The target was ribosomal protein uL18, a component of the large ribosomal subunit. Its site was a face of beta strands, bordered by loops and helices, and the binder was a 63-residue miniprotein that laid two helices across it. All the structures and binding effects here came from computation, and none was measured.

The target sequence was: MKKKIARIKRATKTRKKIRTLNISKLLIHRTSKHIYAQIISPDCSYVLASASTLEKKIMSILKNSGNKKAAEIIGKKIAERALNKNITKIAFDRSGFKYHGRVKALAEAARKFGLNF

The starting binder was: GPMTLVEQALEDFREMMEREESRKIKRHLYSTFMEFLADVAESEEEFREAARELFEIFEELIQ

This is the structural model for those sequences.
């Protein structure tokens, strides 16, 4: 049991090293009610752009903030905001979430609207 | 009753801080959620109280 936990912790540490690569990063988090996206600078010192279903202007056009349609809207929005800052190439960081559902919907929309990853 | 947007933000922030392992990313979450609170709070008093709670959660979980 404890040996498996130590191996998982080591694998997580290796993933953190990969996250320090010298390109901008797209971080995604989701909860039962909301989805959040951030573009982080290559050295991880600054948030360059963000988008979330928590934003009032985005909430005003959504019927439900916790579904795939909302995730698509956030993916489009974060791509637009990143492009406005001349950011196109990013490393996708799903923050431990599986690549399916809302996470996948956001990522595919972000690609469709101009992010390269 | 239903949770306010401020309450939803604070609950989500706690969950995300508990899951995140990177101290740098935790600091980014903190700054970003402060901006969310400023956007969704309906009064200056609500914002100040929410900001204080955000800081308390951050202080608890930044380790």
């Amino acid at each position: 049991m404890k040996k498996k936990i130590a191996r998982i912790k080591r694998a997580t540490k290796t993933r953190k090293k990969i996250r320090t690569l010298n390109i901008s990063k797209l971080l995604i988090h989701r909860t039962s009610k909301h989805i959040y996206a951030q573009i982080i600078s290559p050295d991880c010192s600054y948030v360059l752009a963000s988008a979330s279903t928590l934003e009032k202007k985005i909430m005003s056009i959504l019927k439900n903030s916790g579904n795939k349609k909302a995730a698509e809207i956030i993916g489009k929005k974060i791509a637009e905001r990143a492009l406005n800052k001349n950011i196109t190439k990013i490393a996708f960081d799903r923050s431990g979430f599986k690549y399916h559902g809302r996470v996948k919907a956001l990522a595919e929309a972000a690609r469709k609207f101009g992010l390269n990853f | 009753g239903p949770m306010t947007l401020v309450e939803q933000a604070l609950e989500d922030f706690r969950e995300m801080m508990e899951r995140e392992e990177s101290r740098k990313i935790k600091r980014h979450l903190y700054s970003t959620f402060m901006e969310f609170l400023a956007d969704v709070a309906e009064s200056e008093e609500e914002f100040r109280e929410a900001a204080r709670e955000l800081f308390e959660i951050f202080e608890e979980l930044i380790q």

The target's strands presented Leu27, His29, Tyr36 and Gln38, with Thr31 and Leu54 in neighbouring loops. The binder's first helix ran past Thr31 and Tyr36, while its second stretched from the loop around Cys44 to Lys56. Each variant made one change to the template, meaning the best design at that point, and was compared with it.

## Glu21Ser

Looking at Glu21Ser, the predicted binding verdict was unfavorable. Glu21, in the loop between the binder's helices, had only grazed the target's Thr12. Serine shortened the side chain and removed its charge, and the complex could no longer be modelled with confidence. So faint a contact did not explain the loss.

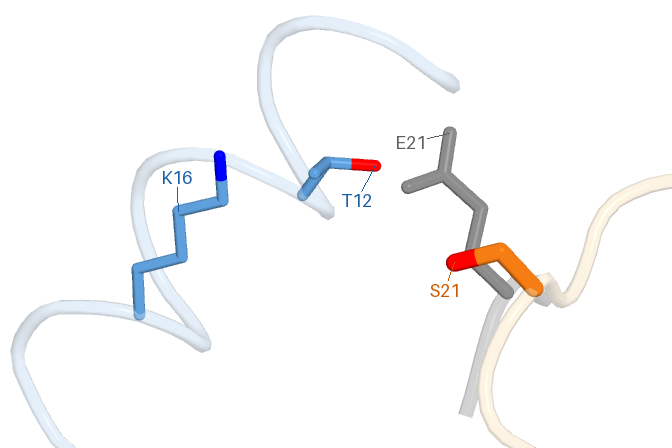
Glu21Ser is shown near the target's Thr12 and Lys16, with the old side chain gray, the new one orange and target residues blue. Only one of the repeated predictions is pictured each time, with dashes for its possible hydrogen bonds; the text goes by what most predictions agree on, which may be fewer bonds.

## Leu5Val

Under the Leu5Val variant, interaction with the target was predicted to be disfavoured. Leu5, early in the binder's first helix, had rested against the target's Leu54. Valine kept the hydrophobic character but was shorter and branched closer to the backbone. It gave no reliable placement of the binder, so the cause stayed uncertain, and the starting design remained the template.

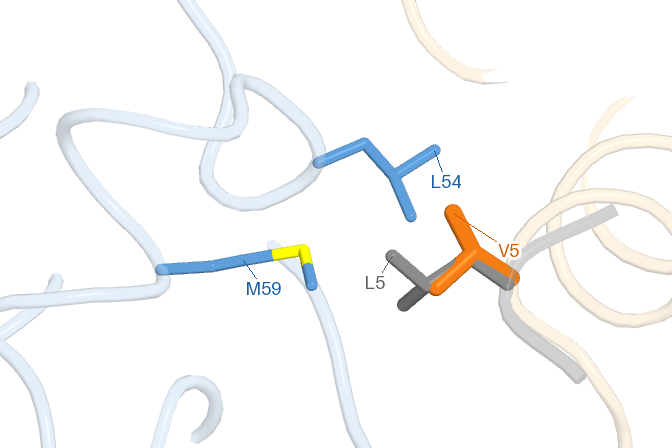
Leu5Val is shown with the target's Leu54 and Met59.

## Met16Ile

Where Met16Ile was made, the binder's predicted affinity climbed sharply. Methionine, in the first helix, had lain against the target's His29 and Tyr36. Isoleucine kept both contacts and added Thr31, suggesting that a compact, branched hydrophobic side chain fitted this patch better than a flexible one.

The surroundings shifted too. The binder's Arg19 gained a hydrogen bond to the backbone of the target's Arg30, while the binder's Glu20 and Leu29 both engaged the target's His29, through a hydrogen bond and packing respectively. The binder's Val40 lost contact with the target's Lys56. This variant became the template.

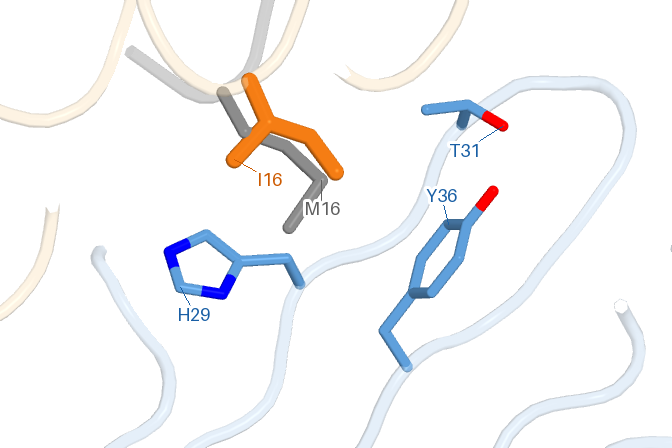
Met16Ile is shown with the target's His29, Thr31 and Tyr36.

## Glu11Leu

Glu11Leu greatly weakened predicted binding. Glu11, in the first helix, had only brushed the target's Lys33, and leucine found no consistent partner. An acid near a lysine can offer electrostatic attraction without close contact, which may have been what was lost, although the contacts alone did not account for so large a drop.

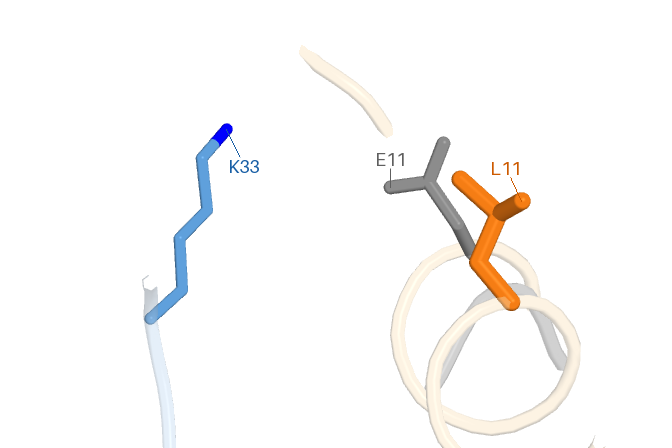
Glu11Leu is shown beside the target's Lys33.

## Glu20Asp

Looking at Glu20Asp, the computed verdict was strongly unfavorable. From the binder's loop, Glu20 had formed a hydrogen bond to the target's His29. Aspartate carried the same charge on a side chain one carbon shorter, yet the binding arrangement became uncertain. Holding that charge closer to the backbone may have suited the loop or its surroundings poorly.

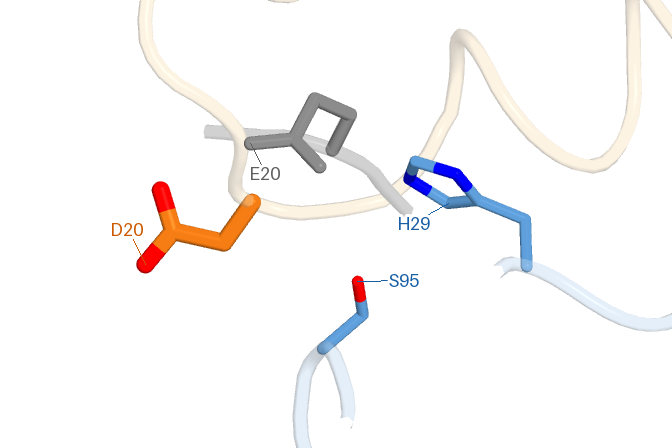
Glu20Asp, laid onto the earlier design's pose, is shown with the target's His29 and Ser95.

## Ala9Tyr

Under the Ala9Tyr variant, the modelled interaction was heavily disfavoured. The small Ala9 of the first helix had sat against the target's Leu54, and with tyrosine there no dependable complex emerged. A plausible reading was that a space snug enough for a methyl group had no room for an aromatic ring.

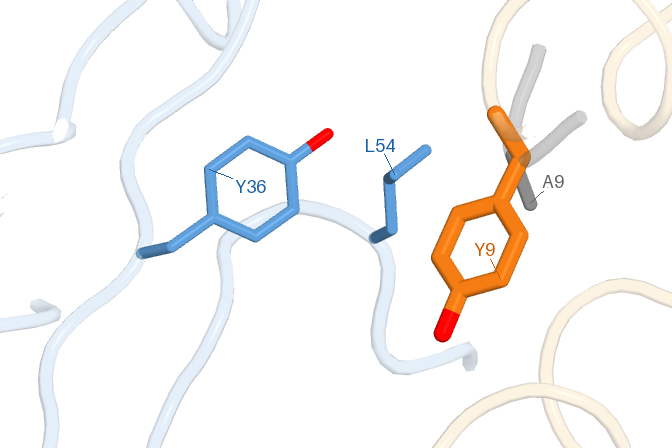
Ala9Tyr is shown with the target's Tyr36 and Leu54.

## Glu11Ala

Where Glu11Ala was made, predicted affinity fell steeply. The binder's light contact with the target's Lys33 disappeared, and alanine made no lasting contact in its place. Both a small and a large nonpolar residue had now fared badly here, which pointed toward the loss of the acid, and away from the size of its replacement.

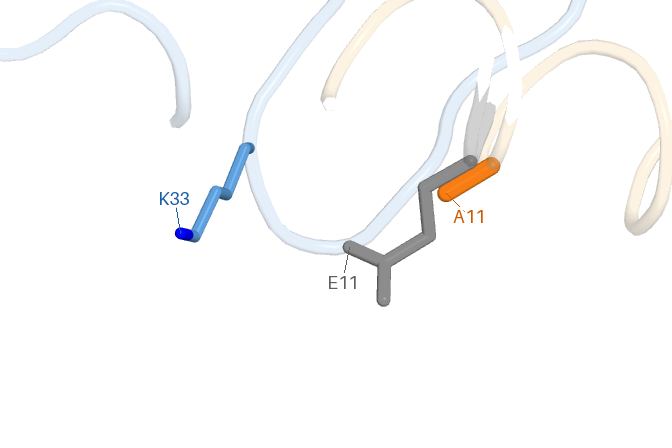
Glu11Ala is shown beside the target's Lys33.

## Asp39Glu

Asp39Glu weakened binding in the prediction. Asp39, in the binder's second helix, had been hydrogen-bonded to the target's Lys56 both through its own backbone and to the lysine's backbone. Glutamate kept the bond to the lysine's backbone, lost the other, and leaned against the target's Glu55. The extra length may have loosened the fit while bringing two acids together.

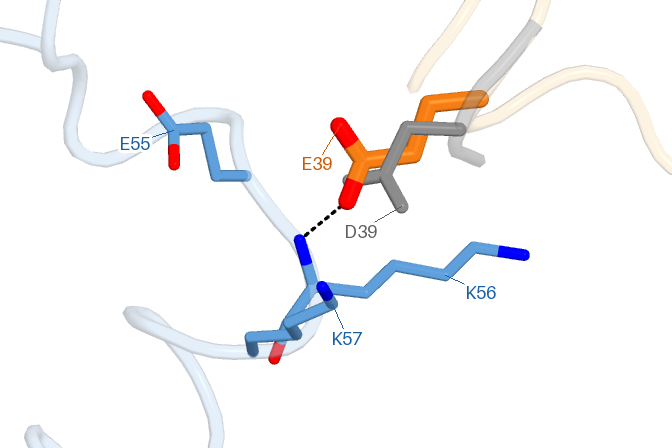
Asp39Glu is shown with the target's Glu55, Lys56 and Lys57.

## Phe33Val

Looking at Phe33Val, the predicted verdict was decidedly unfavorable. Phe33, in the second helix, had packed against the target's Tyr36, which valine could scarcely reach. The binder's Leu29 also lost the target's His29, although the binder's Phe36 picked up the target's Ala51. The smaller side chain probably left the space beside the tyrosine underfilled.

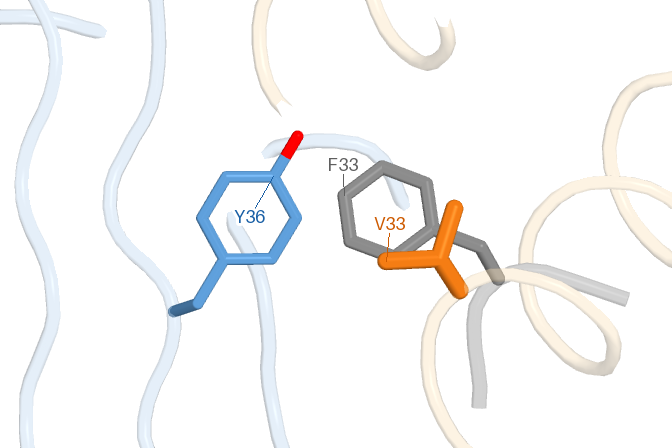
Phe33Val is shown with the target's Tyr36.

## Phe33Leu

Under the Phe33Leu variant, interaction was predicted to be strongly disfavoured. Leucine did keep the contact with the target's Tyr36, and the binder's Glu42 gained a salt bridge to the target's Lys56. However, the binder's Arg19 left the target's Phe97, and the backbone of the binder's Asp39 lost its bond to Lys56. Reaching the tyrosine was apparently not enough, and the flat shape of phenylalanine may have helped seat the binder.

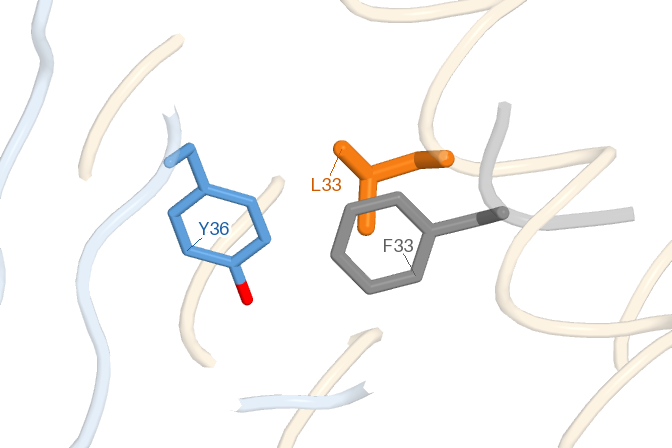
Phe33Leu is shown with the target's Tyr36.

## Leu29Glu

Where Leu29Glu was made, computed affinity dropped a long way. The binder's Leu29, in the second helix, had lain against the target's His29, and glutamate left the complex without a trustworthy model. Burying a carboxylate costs it the surrounding water, and the nearby histidine presumably could not make up for that.

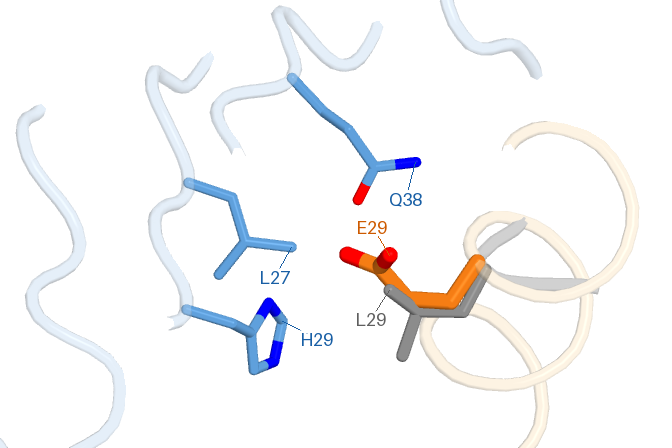
Leu29Glu, laid onto the earlier design's pose, is shown with the target's Leu27, His29 and Gln38.

## Phe33Tyr

Phe33Tyr severely weakened predicted binding. The ring that had met the target's Tyr36 was retained and only a hydroxyl was added, yet the binder could not be placed with confidence. That hydroxyl may have lacked room or a partner. Together with valine and leucine, this suggested a position closely matched to phenylalanine in both shape and polarity.

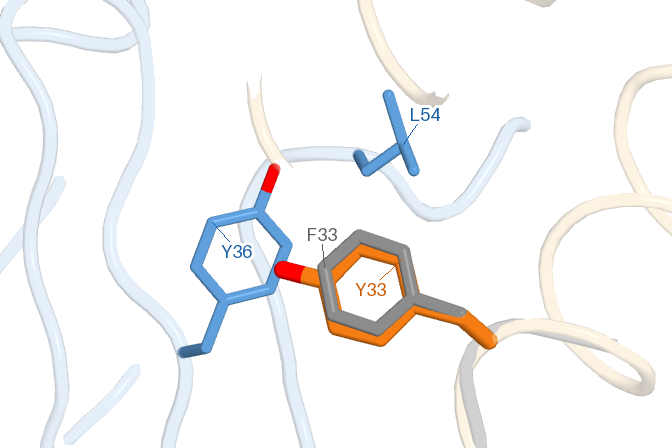
Phe33Tyr, laid onto the earlier design's pose, is shown with the target's Tyr36 and Leu54.

## Glu15Asp

Looking at Glu15Asp, the modelled verdict was very unfavorable. Glu15, in the first helix, had rested against the target's Thr31, and aspartate yielded no convincing bound arrangement. Since the charge was unchanged, shorter reach or aspartate's lower preference for helices were the likelier causes. The template still carried only Met16Ile.

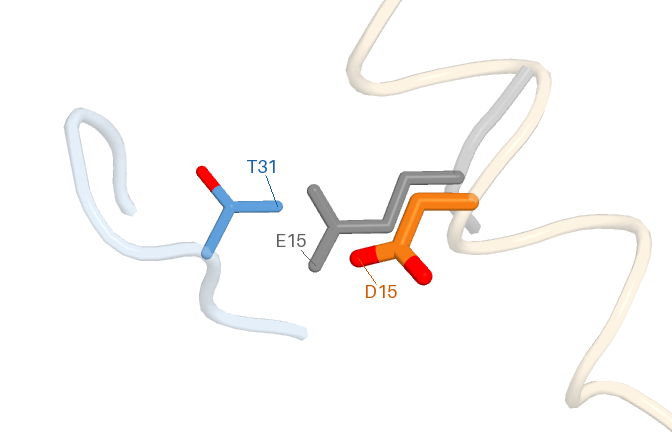
Glu15Asp is shown with the target's Thr31.

## Phe36Ile

Under the Phe36Ile variant, interaction with the target was predicted to be favoured. The binder's Phe36, in the second helix, had spread over the target's Tyr36, Ser52, Leu54 and Glu55. Isoleucine kept just the tyrosine and leucine. Elsewhere, the binder's Lys24 gained contact with the target's Cys44, while the binder's Ala9 lost Leu54.

Here a smaller footprint did better, perhaps because isoleucine served the two hydrophobic partners without pressing on the polar ones. The change joined Met16Ile in the template.

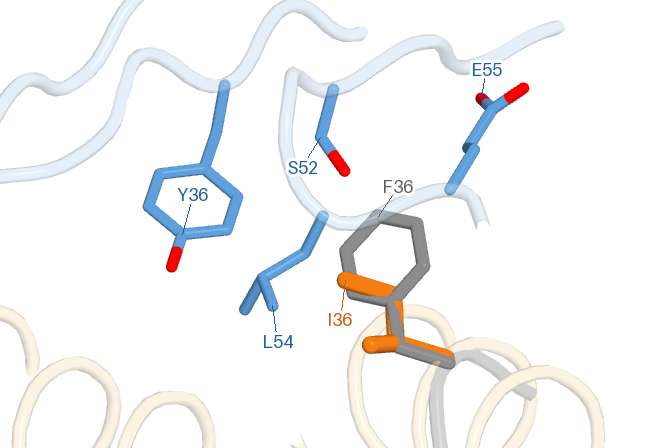
Phe36Ile is shown with the target's Tyr36, Ser52, Leu54 and Glu55.

## Leu5Pro

Where Leu5Pro was made, predicted affinity was essentially preserved. The binder traded leucine's contact with the target's Leu54 for proline's contact with the target's Met59. Proline is often tolerated near the start of a helix, and its new partner may have offset the old one, a compensation not seen with valine in the earlier template. Leu5 was retained.

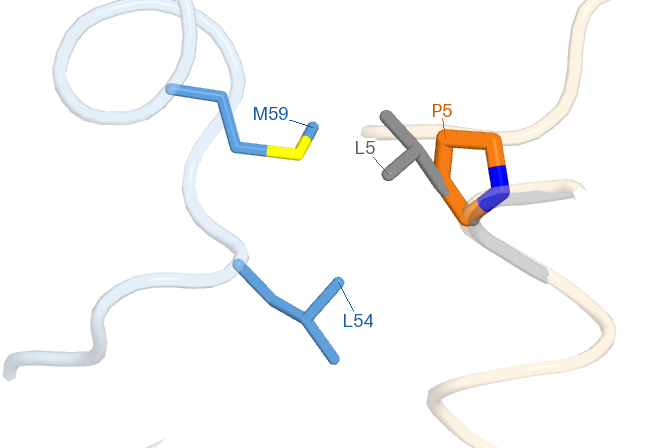
Leu5Pro is shown with the target's Leu54 and Met59.

## His28Thr

His28Thr improved predicted binding. Histidine, in the binder's second helix, had touched the target's Ile40, Ser45, Tyr46 and Val47 and hydrogen-bonded to the backbone of Cys44, while its own backbone bonded to the target's Gln38. Threonine gave up Ser45 and Cys44, kept the rest, and added a side-chain hydrogen bond to Gln38. The binder's Lys24 also regained a bond to the backbone of the target's Asp43.

Threonine seemed to suit this mixed surface, offering a hydroxyl to the glutamine and a methyl group to the nonpolar neighbours. It was carried into the template.

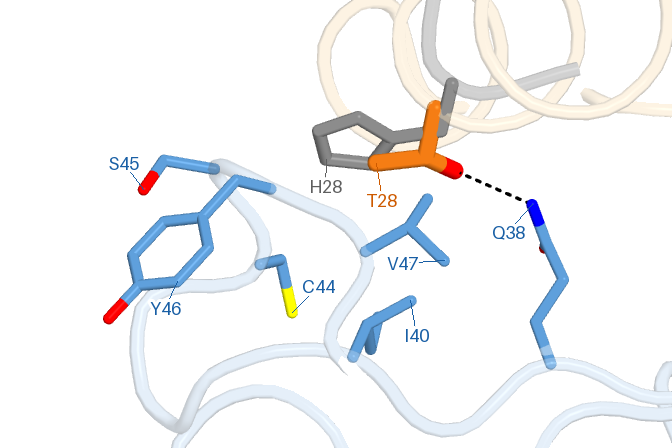
His28Thr is shown with the target's Gln38, Ile40, Cys44, Ser45, Tyr46 and Val47.

## Glu21Lys

Looking at Glu21Lys, the predicted verdict was neutral. In this template, the binder's Glu21 formed a salt bridge with the target's Arg15, whereas lysine had no persistent contact. Even reversing the charge made little difference, so the bridge appeared dispensable, and the earlier loss with serine was hard to blame on charge alone. Glu21 stayed.

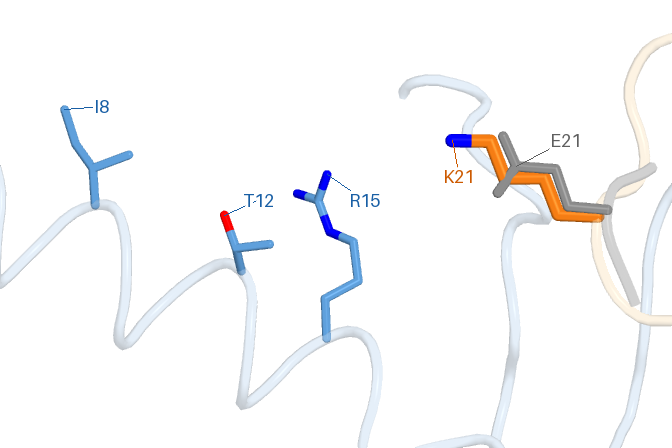
Glu21Lys is shown with the target's Ile8, Thr12 and Arg15.

## Glu20Met

Under the Glu20Met variant, the computed interaction was largely unaffected. The binder's Glu20 had made a salt bridge with the target's Arg19 and a hydrogen bond to the target's His29. Methionine lost both and only skimmed the histidine. Set beside aspartate's result in an earlier template, this hinted that length mattered more than charge. The template was unchanged.

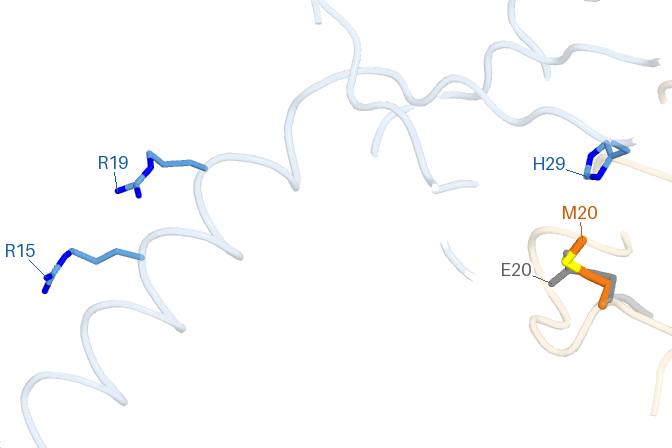
Glu20Met is shown with the target's Arg15, Arg19 and His29.

## What the target favored

The best design carried Met16Ile/His28Thr/Phe36Ile. It was predicted to bind far better than the start, with a confidently modelled interface.

Its sequence was: GPMTLVEQALEDFREIMEREESRKIKRTLYSTFMEILADVAESEEEFREAARELFEIFEELIQ

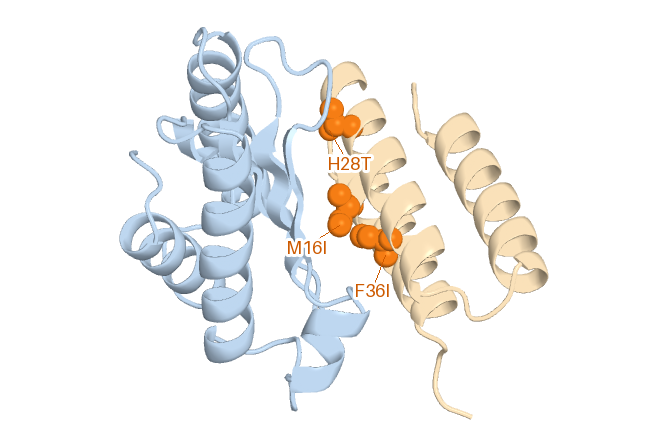
The whole final complex is shown with the target pale blue, the binder pale orange and the side chains that differ from the start as orange spheres.

The predictions favored a closely fitted hydrophobic core around the target's His29 and Tyr36. On the binder, that meant isoleucine at 16 and 36, leucine at 29 and phenylalanine at 33, the last tolerating none of the substitutes tried. At binder position 28, they favored threonine, a small residue able to bond with the target's Gln38. The binder's Gln8, Asp12 and Thr32 supplied hydrogen bonds in both the starting and final designs, but were never varied.

Around that core, the predictions favored keeping the binder's glutamates at 11 and 15, aspartate at 39, alanine at 9, and leucine or proline at 5. Loop positions 20 and 21 accepted long side chains without their salt bridges. The changes they argued against were shortening those loop residues or Glu15, lengthening Asp39, making position 11 nonpolar, and placing valine at 5, a bulky ring at 9 or an acid at 29.